# A minibinder on the helical surface of a MarR family regulator

The surface covered by this binder was built mostly from helices, with leucine, isoleucine, methionine and phenylalanine side chains lying among arginines and other polar residues. It belonged to a DNA-binding MarR family transcriptional regulator from Hyphomicrobiales. The binder was a 70-residue minibinder with three helices.

Target sequence: MVKKPKDDLTDADYEALSNLRYTLRRFMDFSASAAQEEGLPAQQHQALLAIRGYRGEDAMTIGILAERLLIAPHSATELVGRLVAAGYVLRQTDPADKRRQTLELTKKADDILERLTAIHLTEIRDMAPRLIDILRGLQAGGELDINPWSR

Starting binder: MDEELKEELKELAELLVEVADDDFDADEVTAIMDIMQTIYDAFAEDDEDFRDFIEDMMDDFYEKFKDVFE

The predicted pose of the binder on its target:
Amino acid sequence: MVKKPKDDLTDADYEALSNLRYTLRRFMDFSASAAQEEGLPAQQHQALLAIRGYRGEDAMTIGILAERLLIAPHSATELVGRLVAAGYVLRQTDPADKRRQTLELTKKADDILERLTAIHLTEIRDMAPRLIDILRGLQAGGELDINPWSR
Amino acid sequence: MDEELKEELKELAELLVEVADDDFDADEVTAIMDIMQTIYDAFAEDDEDFRDFIEDMMDDFYEKFKDVFE
């Protein structure tokens, strides 16, 4: 959503938002299909990416994973169980709090992510000019907070 | 070359974070994170400036949405 109030959006703004949302949905369909060809369910792929990319001060835990994936804690617990069973994730004792367990990727997970990242990057590269055009259009149409009175 | 691609991808990440709003649903938010995490995985090991930029974008995005879906 652009920052302007909804009743100030133009037809061009609505079209750009629709195109943006459509493009994002198409990317997710592509991503799920690519992961499925490797035998990796889409949600498991997203979890592995979140664990690999995590740079927070706390160690990656199931709670942090749930927040990063925007899913319920019980769903994250079940997901981690499947990741461990599939050989993608190890639970280890949290060095900062020995009552907690941390998540680390296995080599199996690193290898599959390396292949999937290459495929995803090609798709992102192909779609980037179109996405940038859409996003720039939303910036130009959405300068509602720039007020002549405050200049 | 790869430098032109990196500059384009930095612009893409920045624009995605800027335009994303709390009206986006979970699937749309996940797509943006997937794009940024992929970009990070692809180039961060070999390029410290690129890594730092994308990390900042991912942090900004996470902070924007971490409390919205709780």
């Amino acid at each position: 959503m652009v920052k302007k109030p909804k009743d100030d959006l133009t037809d061009a703004d609505y079209e750009a938002l629709s195109n943006l949302r459509y493009t994002l949905r198409r990317f997710m369909d592509f991503s799920a299909s690519a992961a499925q060809e490797e035998g990796l369910p889409a949600q498991q792929h997203q979890a592995l990416l979140a664990i690999r990319g995590y740079r927070g001060e706390d160690a990656m835990t199931i709670g942090i994973l749930a927040e990063r994936l925007l899913i319920a804690p019980h769903s994250a617990t079940e997901l981690v169980g499947r990741l461990v069973a599939a050989g993608y994730v190890l639970r280890q004792t949290d060095p900062a709090d020995k009552r907690r367990q941390t998540l680390e990727l296995t080599k199996k997970a690193d290898d599959i992510l390396e292949r999937l990242t290459a495929i995803h990057l090609t798709e992102i590269r192909d779609m980037a000019p179109r996405l940038i055009d859409i996003l720039r259009g939303l910036q130009a149409g959405g300068e509602l907070d720039i007020n002549p009175w405050s200049r | 070359m790869d430098e032109e691609l990196k500059e384009e991808l930095k612009e893409l990440a920045e624009l995605l974070v800027e335009v994303a709003d709390d009206d986006f649903d979970a699937d749309e938010v996940t797509a943006i994170m997937d794009i940024m995490q992929t970009i990070y995985d692809a180039f961060a090991e070999d390029d410290e400036d690129f890594r730092d930029f994308i990390e900042d974008m991912m942090d900004d995005f996470y902070e924007k949405f971490k409390d919205v879906f709780e």

All structures and binding effects described here were computed predictions, not experimental findings.

In the starting model, binder helix 1 ran along the target from R125 to Q139. Helix 2 lay against target L24, F27, M28, I124 and M127 and reached toward R52, while helix 3 met target R55, E67 and R68. Each variant was made from the best design so far, and its changes, always in the binder, were kept only if the prediction improved.

## Helices 1 and 2 against the target's helices

The first variant was E8A+I32V. Binder E8 had rested against target A128 and I132, and binder I32 against target L24. Together the changes were predicted to weaken binding. A8 only grazed I132, while V32 still reached L24, and a few contacts rearranged elsewhere. Both side chains had become shorter, so looser packing was a plausible cause, though the cost could not be assigned to either alone.

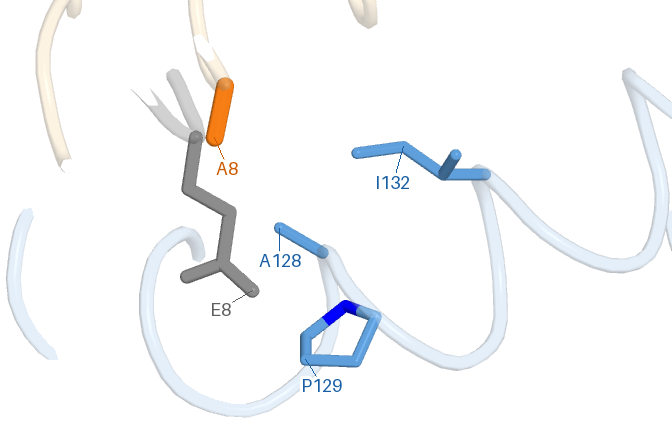
E8A beside target A128, P129 and I132, with the old side chain in gray, the new one in orange and target residues in blue. The close-ups each come from a single predicted structure, whose polar contacts are dashed; some don't hold up in repeat predictions, and the text doesn't count them.

In D23S+D41R, the binder's loop residue D23 had only brushed target K6 and R21, whereas D41 on helix 2 had formed a salt bridge with target R52 and a hydrogen bond with T117. Swapping in this pair left predicted binding about the same. S23 still brushed R21, and R41 lay against target L113 and T117, close to the like charge of R52. The new packing may have offset the poorer charge pairing.

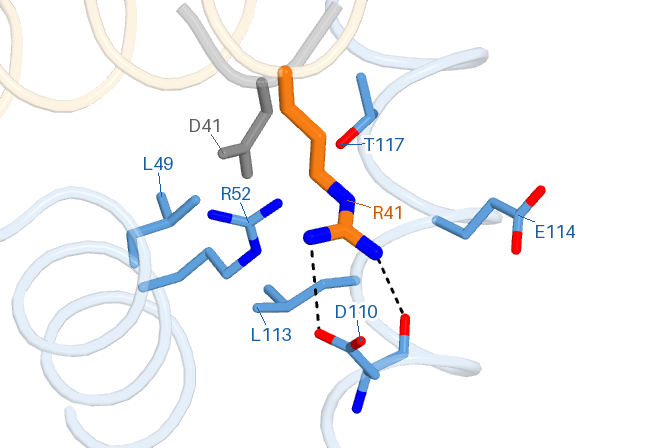
D41R among target L49, R52, L113 and T117.

L5F+L15F replaced two leucines of helix 1, where L5 had touched target R125 and L15 had touched target I132, L135 and Q139. The variant was predicted to lower affinity. Both rings kept those neighbours, F5 adding target L121 and F15 adding R136, while binder D41 lost its packing against target T117. At least one ring may have fitted awkwardly despite its longer reach.

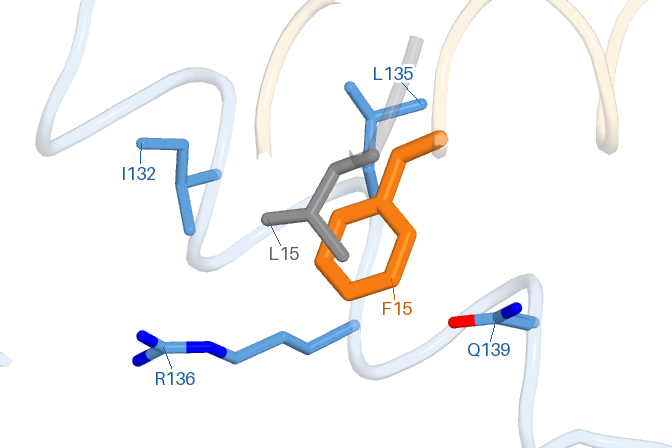
L15F beside target I132, L135, R136 and Q139.

I35L+A42N altered helix 2, where I35 had nestled among target F27, I124 and M127, and A42 had touched target L121. So changed, the binder was expected to bind less strongly. L35 lost I124, and N42 left L121 to form a hydrogen bond with target T117. The binder also shifted, losing contacts with target S31 and L49. Either the different branching of leucine or the larger, polar asparagine could have unseated the helix.

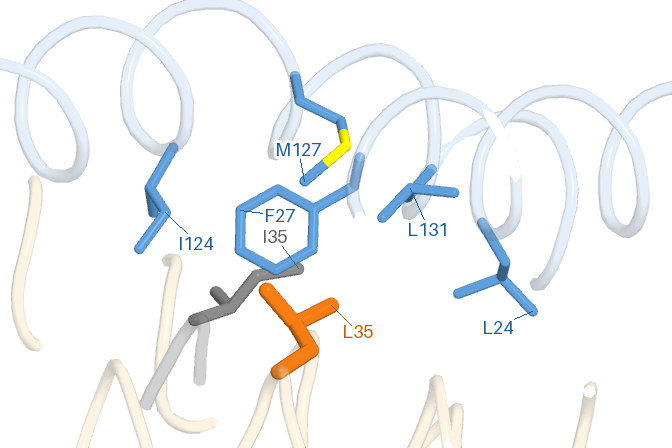
I35L among target L24, F27, I124, M127 and L131.

L12Y+L16W returned to helix 1, where L12 had sat against target A128, L131 and I132, and L16 against target L135. These changes were predicted to weaken binding severely. The binder could no longer be placed reliably, so there were no new contacts to read. A likely explanation was that one or both aromatic rings exceeded the space the leucines had filled.

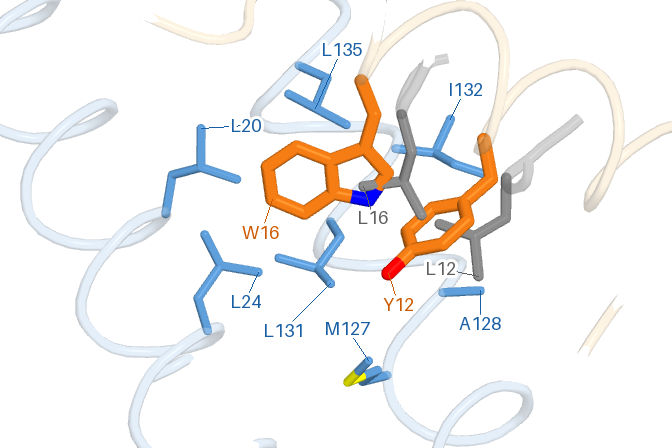
L12Y+L16W with target residues including A128, L131, I132 and L135.

E11L replaced a binder glutamate that had formed a salt bridge with target R136. The swap left an about equally good binder in the prediction, so the starting sequence remained the best design so far. L11 leaned on target I132 instead, suggesting that the salt bridge was dispensable or that nonpolar contact made up for it.

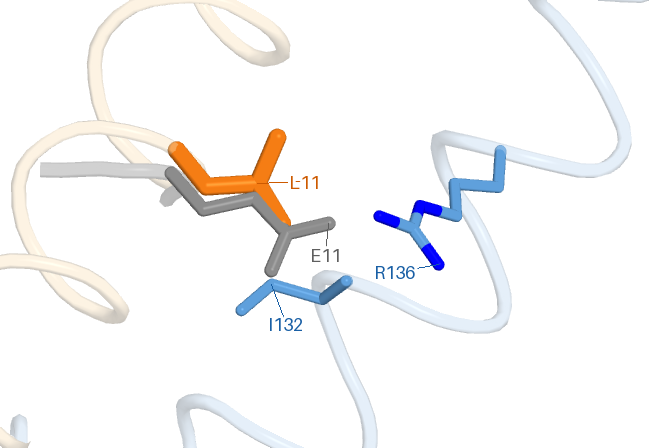
E11L beside target I132 and R136.

In I35W+T38S, binder I35 had contacted target F27, I124 and M127, and T38, a turn away, had contacted target T117, H120, L121 and I124. The variant was predicted to lower affinity sharply. No dependable arrangement of the complex emerged. Tryptophan may have overfilled its site, or serine, which lacks threonine's methyl group, may have left a gap.

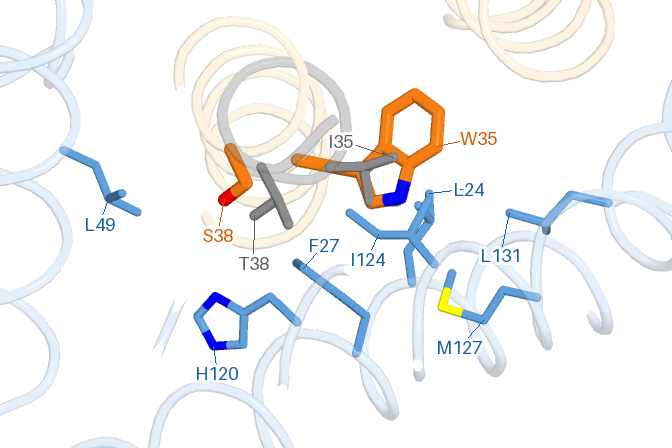
I35W+T38S with target residues including F27, H120, I124 and M127.

## Around target R136, R55 and R125

E11Y+E55K changed two binder glutamates, E11 paired with target R136 and E55, on helix 3, paired with target R55. With these changes the binder was expected to bind more strongly, and it became the best design so far. Y11 lay against target I132 and R136 and formed a hydrogen bond with the arginine, while K55 had no lasting contact in this model. Tyrosine's combination of a flat ring and a polar tip offered a plausible reason, but neither change was tested alone.

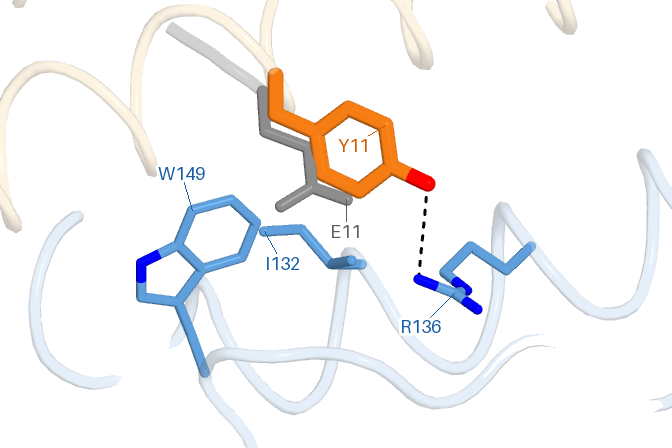
E11Y beside target I132, R136 and W149.

On that background came E4Y+Y40L. Binder E4 had made no consistent contact, while Y40 had touched target G53 and R55, with a hydrogen bond to the latter. The pair left predicted binding essentially as it was. Y4 found no steady partner, and L40 kept only G53, suggesting that the contact between binder Y40 and target R55 was not essential.

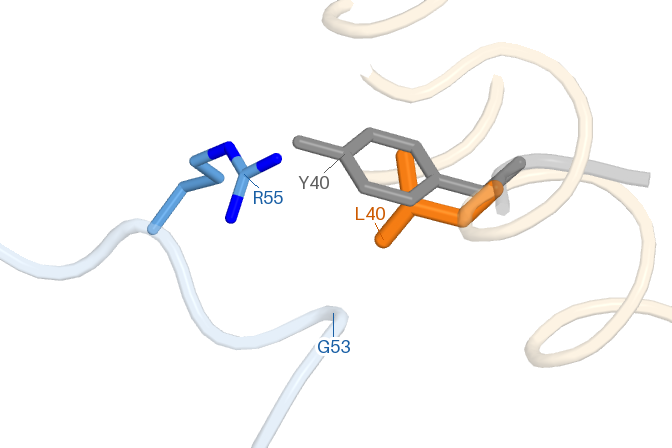
Y40L beside target G53 and R55.

L5F was then tried alone, replacing the binder leucine that rested on target R125. Swapping it in gave a binder of about equal predicted strength. F5 again added target L121, though contacts with target A128 and I124 were lost elsewhere. This pointed to L15F as the likelier burden in the earlier pair, with the caution that the background had since changed.

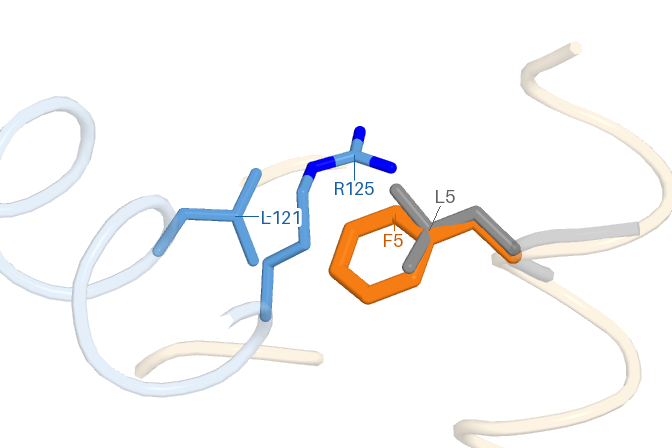
L5F beside target L121 and R125.

R51S replaced a helix 3 arginine that had stood near the like charge of target R55. The variant was predicted to preserve affinity. S51 made no lasting contact with the target. Any repulsion had probably been mild, as it often is between flexible side chains that can move apart.

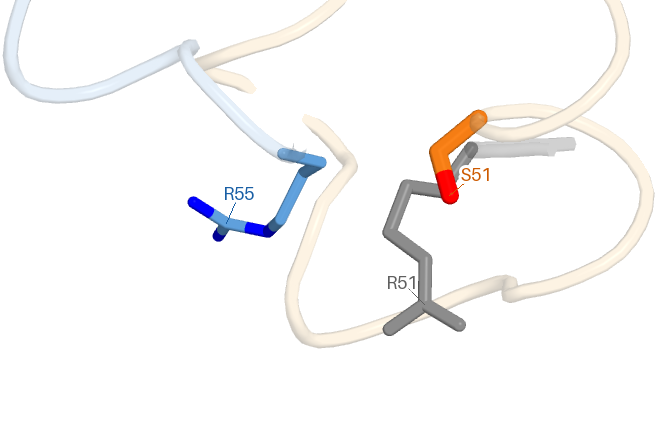
R51S near target R55.

## Near the target's C-terminal tail and along helix 2

E8Y replaced the binder glutamate lying against target A128, P129 and I132. With this change the binder was expected to bind far less strongly. Y8 kept those neighbours and added target W149, while on helix 2, Q37 and D41 lost their packing against target L49 and T117, respectively. The local contacts did not explain so large a loss. The missing negative charge or a disturbance from the bulky ring might have contributed.

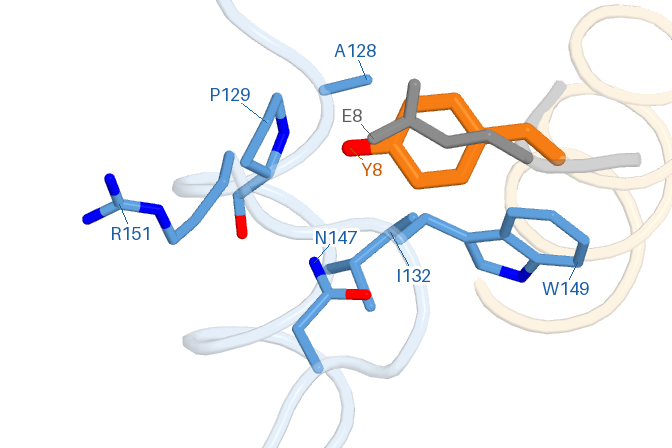
E8Y among target A128, P129, I132, W149 and R151.

M33L changed a helix 2 methionine that had only skimmed target R68. It left modelled binding about where it had been. L33 settled against target L70, but this contact apparently added little.

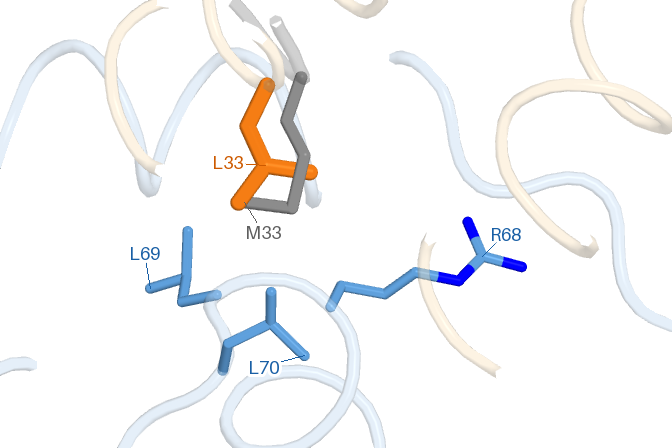
M33L beside target R68, L69 and L70.

D34L changed the next binder residue, which had touched target F27 and formed a hydrogen bond with S31. Swapping in leucine produced a stronger predicted binder, and D34L joined E11Y+E55K in the best design so far. L34 gave up the hydrogen bond and lay against target F27 and M28. Elsewhere, binder I35 regained contact with target M127, and binder E4 gained a backbone hydrogen bond to target W149. Removing water from a carboxylate is costly, so a nonpolar side chain of similar shape probably suited the F27 and M28 patch better.

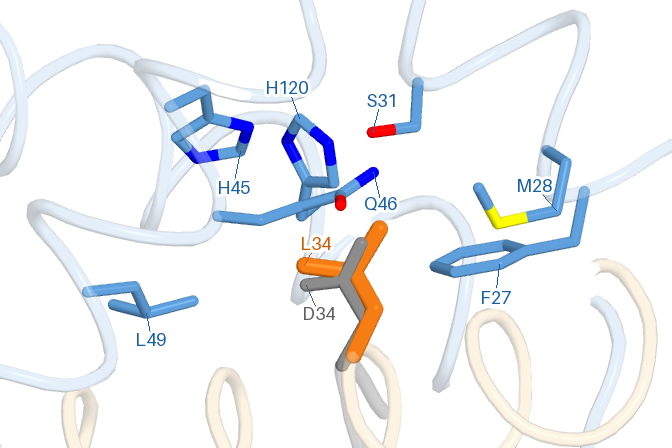
D34L among target F27, M28, S31, Q46 and H120.

D41E lengthened the binder acid that had touched target L49, paired with R52 and formed a hydrogen bond with T117. The variant was computed to preserve affinity. E41 kept the salt bridge and lay against these same residues, but lost the hydrogen bond. Together with the earlier arginine variant, this suggested a position tolerant of both length and charge.

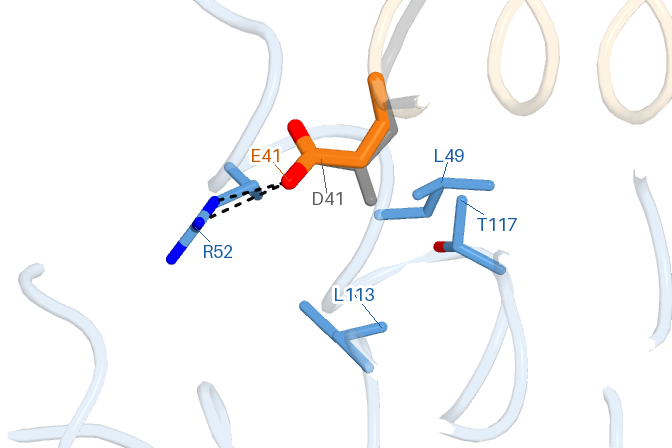
D41E among target L49, R52, L113 and T117.

## Helix 1 and the loop that follows it

In E8L+Y11L, binder E8 had by now formed a salt bridge with target R151 while touching A128, I132 and W149. Binder Y11 had lain against target I132, R136 and W149, with a hydrogen bond to R136. With both replaced, the binder was expected to bind much less strongly. The leucines kept I132 and reached target L131 and L135, respectively, but the polar bonds and W149 contacts disappeared, and binder L12 lost target A128 and L131. Since leucine had been tolerated at position 11 in the starting design, suspicion fell more on E8L, although losing the tyrosine could also have mattered.

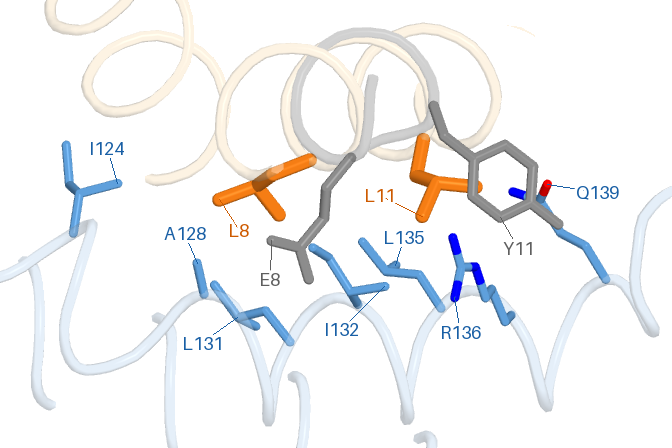
E8L+Y11L, with the old binder laid onto the new pose, near target A128, L131, I132, L135 and R136.

D21A+F24L altered the binder loop, where D21 had formed salt bridges with target K3 and K6, and F24 had touched target L20. The changes left predicted binding about the same. Neither new residue held a steady contact, which suggested that these loop interactions had contributed little.

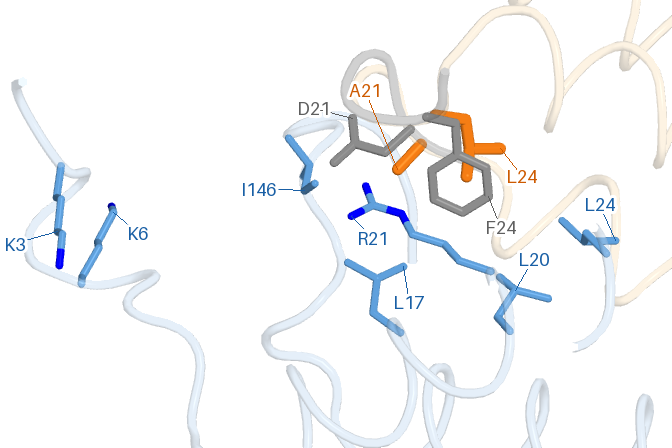
D21A+F24L with target residues including K3, K6, L20 and R21.

## The interface as a whole

The best design overall carried E11Y+D34L+E55K. It was predicted to bind better than the starting design, and its interface was modelled with confidence.

Final binder: MDEELKEELKYLAELLVEVADDDFDADEVTAIMLIMQTIYDAFAEDDEDFRDFIKDMMDDFYEKFKDVFE

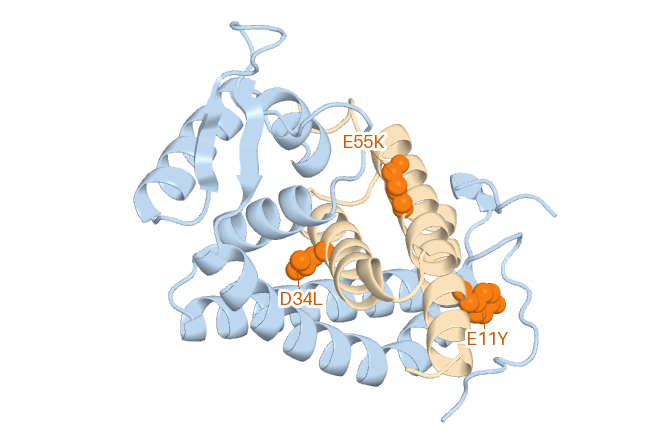
The whole final complex, with the target in pale blue, the binder in pale orange and the side chains changed by E11Y+D34L+E55K as orange spheres.

The predictions favored a core of closely fitting side chains of moderate size. On binder helix 1, this meant leucines at 12, 15 and 16 along target L131, I132 and L135. On helix 2, it meant leucine at 34 against target F27 and M28, the only gain traced to a single change, along with the beta-branched I35 and T38 near target I124. Apart from position 34, these preferences were inferred from paired changes.

Beside that core, the predictions favored keeping glutamate at binder position 8, near target W149 and R151, since every variant that replaced it fared worse. They also favored tyrosine at 11, against target I132 and R136, when accompanied by lysine at 55. Binder positions 4, 5, 21, 23, 24, 33, 40, 41 and 51 tolerated the changes tried, even when salt bridges were lost.

The predictions argued against tyrosine at binder position 8 and, less directly, against aromatic bulk at 12, 15, 16 and 35, shorter side chains at 32 and 38, and asparagine at 42. In these models, added nonpolar surface helped where it fitted a nonpolar patch of the target, while a larger side chain or an extra contact was not enough by itself.